User: How does a small helical binder grip a surface where greasy side chains lie among charged ones? The target is an HTH gntR-type domain-containing protein from Magnetospirillum, possibly just one domain of it.

Target sequence: MPSNPSAVGCAKVTMAERVWQQLAVEIVSGNVAGGRRLDEVEQAQRLGVSRTPLRESLRQLAALGLVENRPHRGVVVADGVGAGLFEVLAELEAACARSAAEKLAPDQAEVLRRLPADAMTILPWLREASGNAVLRGLLNTLWYPLVKDCQAQTAECQALIQSLRDSVAAGDANKAADAALAYVRRCRQLFLG

Starting binder, a 63-residue minibinder: GKINLSPERLKKTLKELKDVYKVLKAFLKQLEKEGKPRYKERIKIVKRALKETKELIEEMEAQ

Predicted starting complex, target first:
């Protein structure tokens, strides 16, 4: 019997996690503008949930800086969070890729070369291989609202993932970090326009 | 080429690969459940990645 993974994006999703995912996507994409107040009653009705899972989701969004609790205004969407999120993701993915390239044993590099050059395969594998649970946790959390809608299928994105995979496998930390930065920045362009 | 891993490293690497496989499988299930037309090409790519990753896992287990 397989156990449920604790990672972001597992098959069993609480109501609060559904709300968090939906709101995070809307906020990061700019569909809910920075400065907009999020009324709990209105949002609970719109999203078809009670206020309890909504409040929990708003606390989680606030912890990541996507919303703010402002005196006398309540919960307000933070400004510029889509661009800010991608900026942080680019640096964290670069750090993950650099660390993996520096730490990967030659026989693990052979495994990596055999993996498909797909972002949903390579990036999670690098997070596991990096051996940094904090970095893995941050990356999993921050990517969670984006993974379904960030297109990794363009020829350019696939070429960047190939360069990332091959650079890590070759132990070229600088080239690996550059490929990771470029991939995330391309995702930003595609997602935010 | 052959992947020459110590028994301990082989076990760890297989666990990492299986964890990635589980993530890919859960992601595919989400995409198919939602079924949006814009996911069609992504579903194809994830299905291919699942097949290739499973084949690698099976190859390593057969050593």
């Amino acid at each position: 019997m397989p156990s449920n993974p604790s990672a972001v994006g597992c098959a069993k999703v609480t109501m609060a996690e559904r709300v968090w995912q939906q709101l995070a996507v809307e906020i990061v994409s700019g569909n809910v503008a920075g400065g907009r107040r999020l009324d709990e009653v209105e949002q609970a009705q719109r999203l078809g949930v009670s206020r309890t899972p909504l409040r929990e989701s708003l606390r989680q969004l606030a912890a990541l800086g996507l919303v703010e609790n402002r005196p006398h205004r309540g919960v307000v969407v933070a400004d510029g969070v889509g661009a800010g999120l991608f900026e942080v993701l680019a640096e964290l993915e670069a750090a993950c890729a650099r660390s993996a390239a520096e730490k990967l044993a030659p026989d693990q590099a052979e495994v990596l070369r055999r993996l498909p050059a797909d972002a949903m395969t390579i990036l999670p594998w690098l997070r596991e291989a990096s051996g940094n649970a904090v970095l893995r946790g941050l990356l999993n959390t921050l990517w969670y609202p984006l993974v379904k809608d960030c297109q990794a299928q363009t020829a350019e994105c696939q070429a960047l993932i190939q360069s990332l995979r091959d650079s890590v496998a070759a132990g070229d930390a600088n080239k690996a970090a550059d490929a990771a930065l470029a991939y995330v920045r391309r995702c930003r362009q595609l997602f935010l326009g | 080429g052959k992947i020459n891993l110590s028994p301990e490293r082989l076990k760890k690497t297989l666990k990492e690969l299986k964890d990635v496989y589980k993530v890919l499988k859960a992601f595919l299930k989400q995409l198919e459940k939602e079924g949006k037309p814009r996911y069609k090409e992504r579903i194809k790519i994830v299905k291919r990645a699942l097949k290739e990753t499973k084949e690698l896992i099976e190859e390593m287990e057969a050593q």

Reply: It has to cover the nonpolar patches without stranding charges away from water. The starting design lays two helices across the target's V111, P116, M120 and T121, with salt bridges to the target's D107, R114, K148 and D149. None of these binders has been made or tested, so every structure and binding effect here is a prediction.

User: Characterise the effect of the binder substitution Q30Y on binding to the target.

Reply: Unfavourable: predicted binding suffers greatly. Q30, in the first helix, only grazes the target's G9 and K148, and with tyrosine there the binder has no reliable placement. A rigid ring may be too bulky here, though there are no trustworthy new contacts to show it.

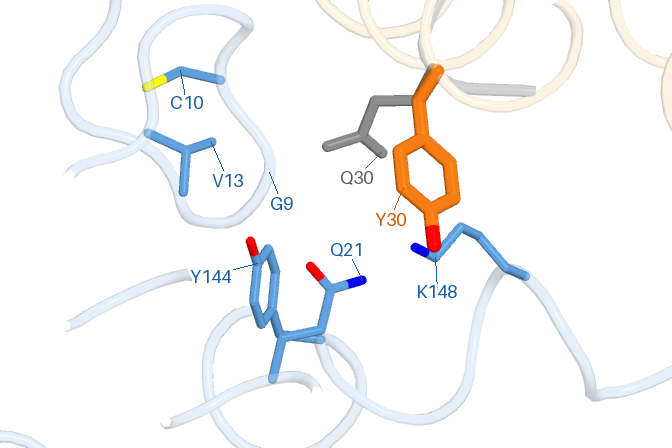
Q30Y overlaid on the parent's pose near target G9, Y144 and K148, with the old side chain gray, the new one orange and target residues blue. Each close-up shows one of several predicted models, with close polar atoms joined by dashes; the discussion ignores those that don't recur across predictions.

User: Does E41R improve binding over the parent sequence?

Reply: No, predicted binding declines sharply. E41, in the second helix, just brushes the target's Q153, and reversing its charge leaves no dependable model of the complex. So faint a contact does not explain so large a loss.

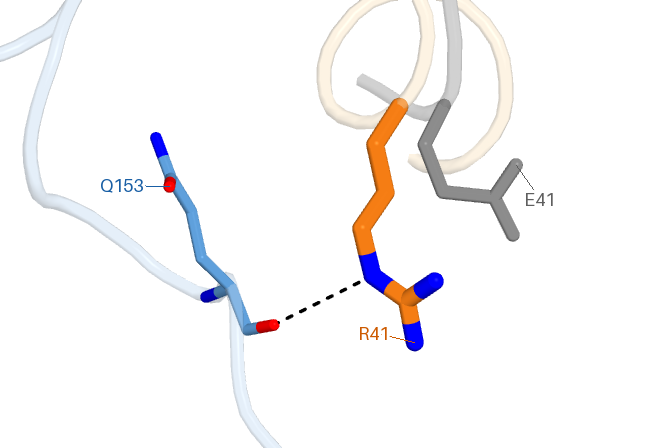
E41R beside target Q153.

User: Is Q30F harmful or helpful?

Reply: Very harmful, according to the prediction. Glutamine's light touch on the target's G9 and K148 again gives way to an uncertain pose. Phenylalanine lacks tyrosine's hydroxyl, so the ring they share is the likelier problem.

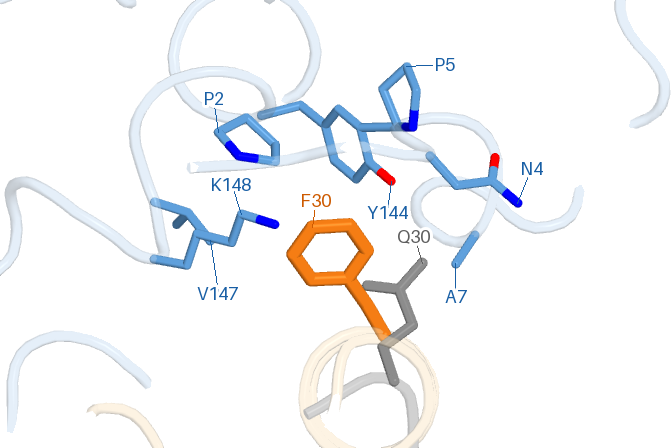
Q30F with target P5, Y144, V147 and K148.

User: What does T53V do to binding?

Reply: Predicted binding improves. T53, in the second helix, hardly reaches the target's P116 and T121, whereas valine rests against P116. Trading a hydroxyl for a methyl keeps the shape and plausibly suits the nonpolar proline ring. The binder's E16 and L17 also gain contact with the target's W125. T53V joins the parent sequence.

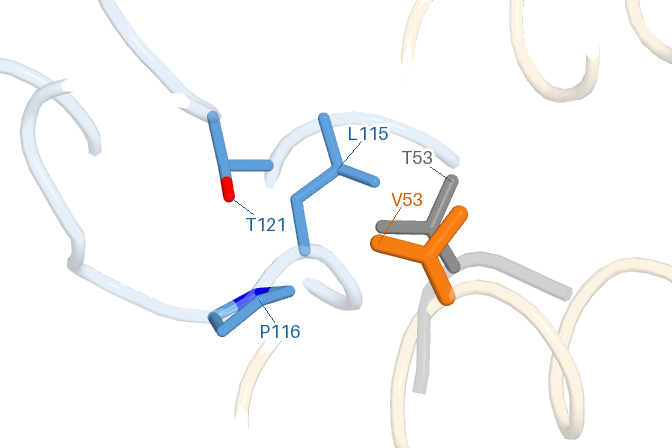
T53V with target L115, P116 and T121.

User: Compared with that new parent, does L5M bind better?

Reply: Yes, in the model it does. In the loop before the first helix, leucine and methionine both lie against the target's D107. The gains are elsewhere: the binder's R9 packs against D107, and its M60 meets the target's V111. An unbranched, flexible side chain may let this end settle more closely. L5M is carried forward alongside T53V.

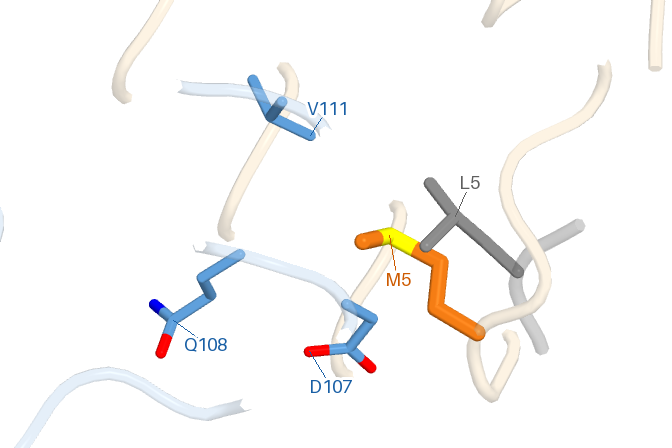
L5M with target D107, Q108 and V111.

User: Does E16K hurt or help?

Reply: It is predicted to hurt. Glutamate and lysine at this first-helix position both lie against the target's W125 and E128. Lysine looks the better partner for E128, but it forms no salt bridge, and the loss comes even though the binder's acidic D19 no longer sits close to E128. Charge matching does not seem to be what this position rewards.

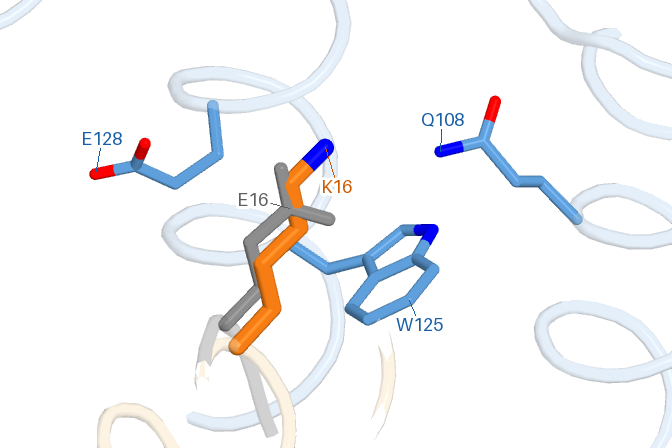
E16K with target Q108, W125 and E128.

User: Characterise the effect of Y39S.

Reply: Unfavourable: modelled binding suffers. Y39, in the second helix, leans on the target's K148, while serine keeps no lasting contact. A ring can cover lysine's hydrocarbon stem, and serine is probably too short. Farther off, the binder's L17 and V20 lose the target's V111 and W125 respectively, and E16 replaces D19 as the acid near the target's E128.

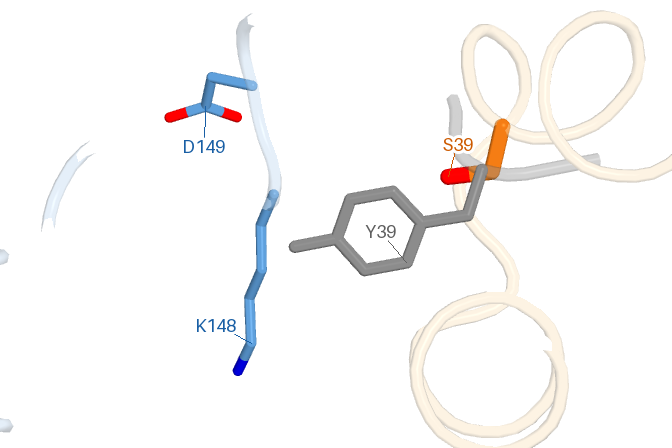
Y39S with target K148 and D149.

User: Is F27W an improvement on the parent sequence?

Reply: No, predicted binding declines. F27, in the first helix, nestles against the target's M120, V147 and K148. Tryptophan keeps the first two but exchanges K148 for the target's P5. Although the binder's R42 gains packing against K148, the larger ring appears to fit less well.

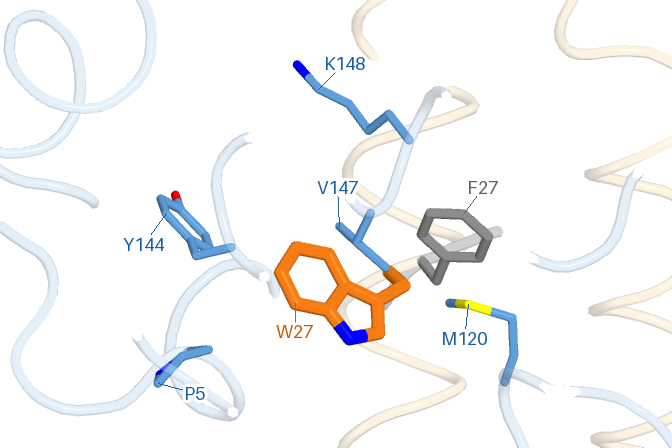
F27W with target P5, M120, V147 and K148.

User: Is Q30T harmful or helpful?

Reply: Neither, apparently: predicted binding is about the same. In the current parent, Q30 rests on the target's V8 and K148, while threonine only skims G9 and K148. Glutamine's contacts therefore seem to add little, and this position accepts a small polar residue far better than a ring. The parent keeps Q30.

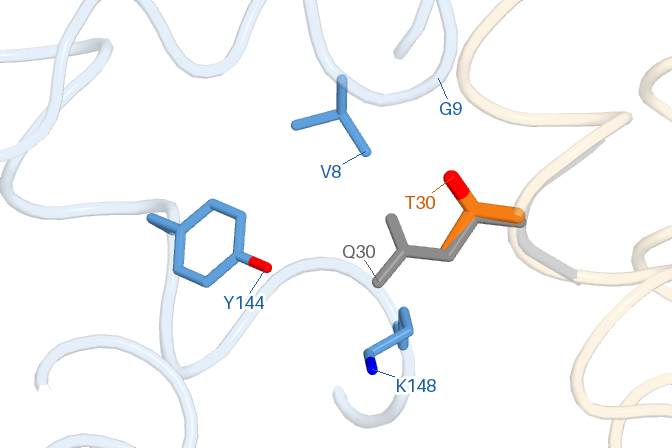
Q30T with target V8, G9, Y144 and K148.

User: How does F27V affect binding?

Reply: Expected binding suffers. Of phenylalanine's three target partners, M120, V147 and K148, valine reaches only M120, and the binder's L31 also loses K148. With a larger and a smaller side chain both faring worse, phenylalanine looks well sized for this spot.

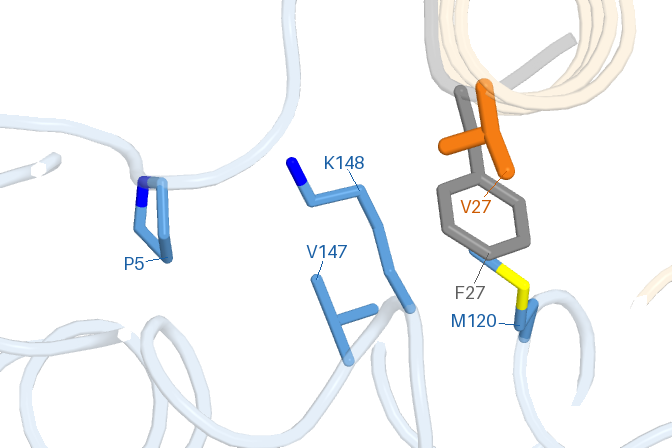
F27V with target M120, V147 and K148.

User: Does M5F bind better than the parent?

Reply: No, it is predicted to bind less well. Phenylalanine keeps methionine's contact with the target's D107 and adds V111, while the binder's R9 and R42 gain packing on the target's A105 and K148. However, the binder's G1 loses its backbone hydrogen bond to the target's R114, and its V23 leaves the target's S6. The stiff ring may displace the loop at a cost the new contacts cannot repay.

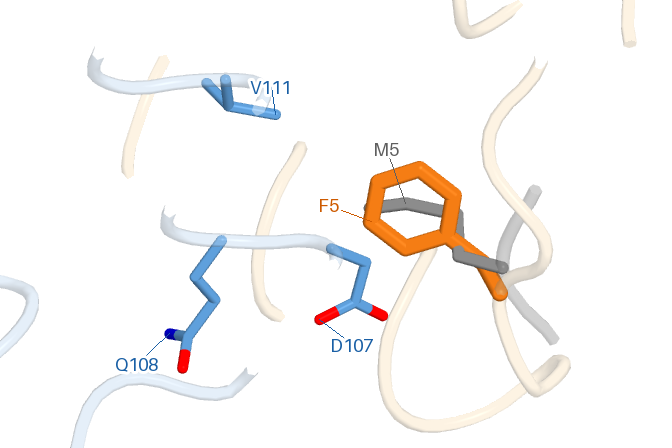
M5F with target D107, Q108 and V111.

User: Is A26P a help or a harm?

Reply: A harm, the model suggests. A26 has only a glancing contact with the target's S6, and proline has no consistent one. Lacking a backbone NH, proline probably distorts the first helix. That would fit the changes along it, where V20 loses the target's W125 and D19 is no longer near the target's E128.

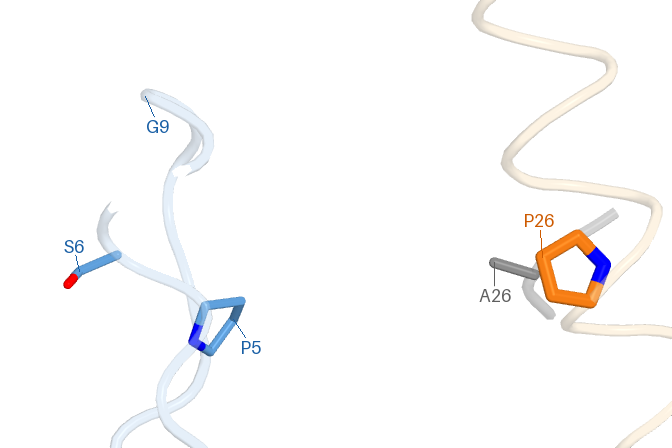
A26P with target P5, S6 and G9.

User: Characterise the effect of R9K.

Reply: Unfavourable: computed binding suffers. R9, early in the first helix, both packs against the target's D107 and forms a salt bridge with it. Lysine preserves only the bridge, which suggests that arginine's broad, flat tip matters beyond its charge. The binder's D19 is also clear of the target's E128, without rescuing the variant.

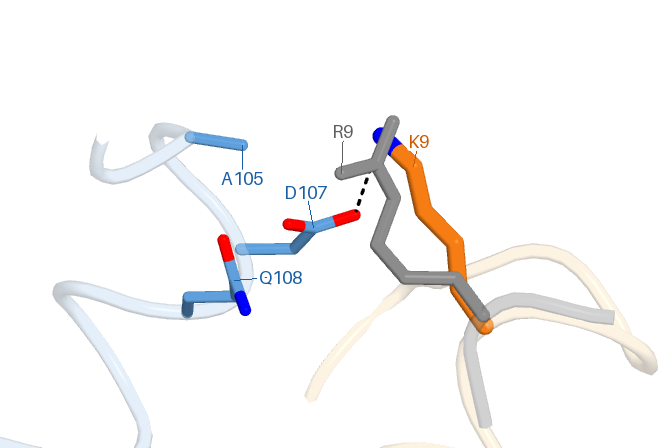
R9K with target A105, D107 and Q108.

User: Does E16I improve on the parent sequence?

Reply: Yes, predicted binding improves. Isoleucine touches the same target residues as glutamate, W125 and E128, but offers the tryptophan a nonpolar surface and removes a negative charge beside an acid. Since lysine fares worse here, the nonpolar surface is the likelier benefit. The binder's T13 gains a hydrogen bond to the target's Q108 and its R9 reaches the target's A105, although V53 loses the target's P116. E16I joins L5M and T53V in the parent.

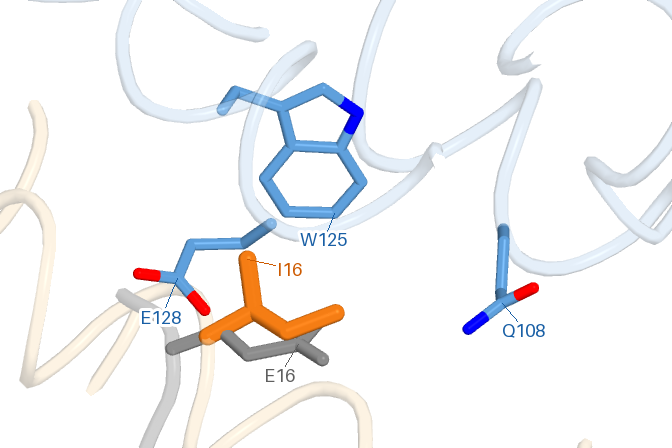
E16I with target Q108, W125 and E128.

User: Is M5R harmful or helpful?

Reply: Harmful, in the prediction. Arginine might be expected to pair with the target's D107, yet it holds no stable contact where methionine packs. The rest of the loop loosens too: G1 loses its hydrogen bond to the target's R114, and I3 leaves the target's E110 and V111. A charged side chain here may prefer water to the interface.

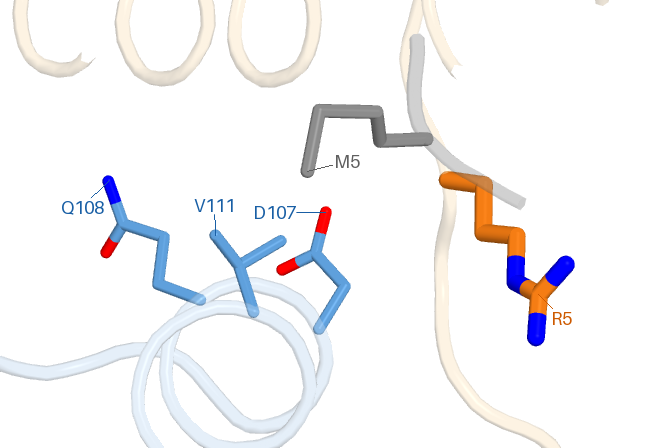
M5R with target D107, Q108 and V111.

User: What is the effect of L31K?

Reply: Modelled binding suffers. L31, in the first helix, lies against the target's K148, while lysine finds no lasting partner, perhaps because the two positive charges repel. The binder's F27 also loses the target's V147 and K148, and its L17 loses the target's L115.

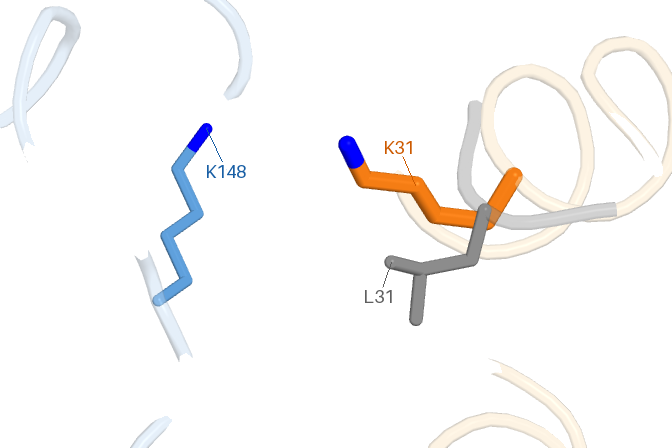
L31K beside target K148.

User: Compared with the parent, does I16T bind better?

Reply: No, predicted binding declines steeply. Threonine still touches the target's W125 and E128, but the binder's T13 loses its hydrogen bond to the target's Q108, and its L17 loses the target's L115. Threonine is branched like isoleucine and uncharged, so neither property seems sufficient. All the residues tried here point to a need for nonpolar bulk against W125.

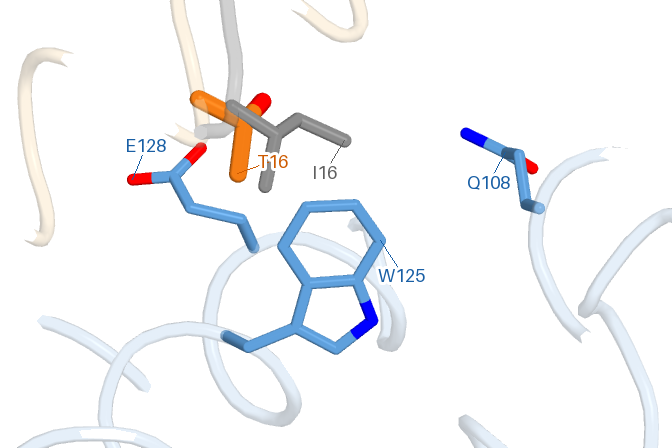
I16T with target Q108, W125 and E128.

User: Does E59G hurt or help?

Reply: It is predicted to hurt badly. E59, late in the second helix, forms a salt bridge with the target's R114, and the glycine variant has no credible bound pose. Glycine both removes the charge and tends to destabilise helices, and this variant cannot separate the two effects.

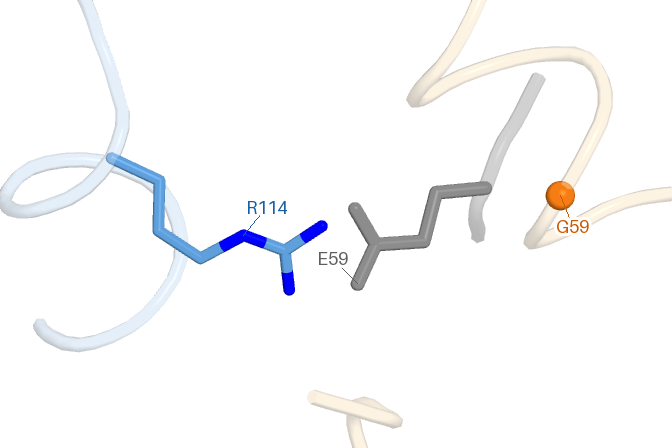
E59G beside target R114.

User: Which design comes out best overall?

Reply: The one carrying L5M+E16I+T53V. It is predicted to bind far better than the starting design, and its interface is modelled with confidence.

Its sequence is: GKINMSPERLKKTLKILKDVYKVLKAFLKQLEKEGKPRYKERIKIVKRALKEVKELIEEMEAQ

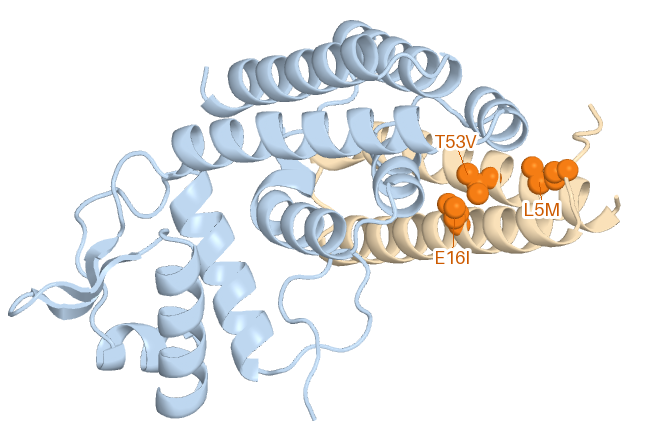
The whole final complex, with the target pale blue, the binder pale orange and the side chains that differ from the start as orange spheres.

User: What does this target want from a binder?

Reply: The predictions favour a nonpolar first-helix face, with I16, L17 and V20 against the target's W125 and L24 against its M120. Position 16 does best with a sizeable hydrophobic side chain, and position 27 with phenylalanine spanning the target's M120, V147 and K148. The binder's L31 and Y39 supply hydrocarbon surface around K148. Flexible methionine is favoured at position 5, and valine over threonine at 53, although its contact with the target's P116 does not persist.

Around that core, the models favour keeping the binder's R9 against the target's D107 and its E59 against the target's R114. The binder's E34 and R38 also pair with the target's K148 and D149, and its R42 hydrogen-bonds to the neighbouring target backbone, but no variant probes those three.

The predictions weigh against aromatic rings at binder positions 5 and 30, tryptophan or valine at 27, serine at 39, threonine at 16, lysine at 9, and proline at 26 or glycine at 59 within the helices. They also disfavour new positive charges at 5, 16, 31 and 41. Even beside the target's acidic D107 and E128, binder positions 5 and 16 are predicted to do better with a well-fitted nonpolar side chain than with an opposite charge.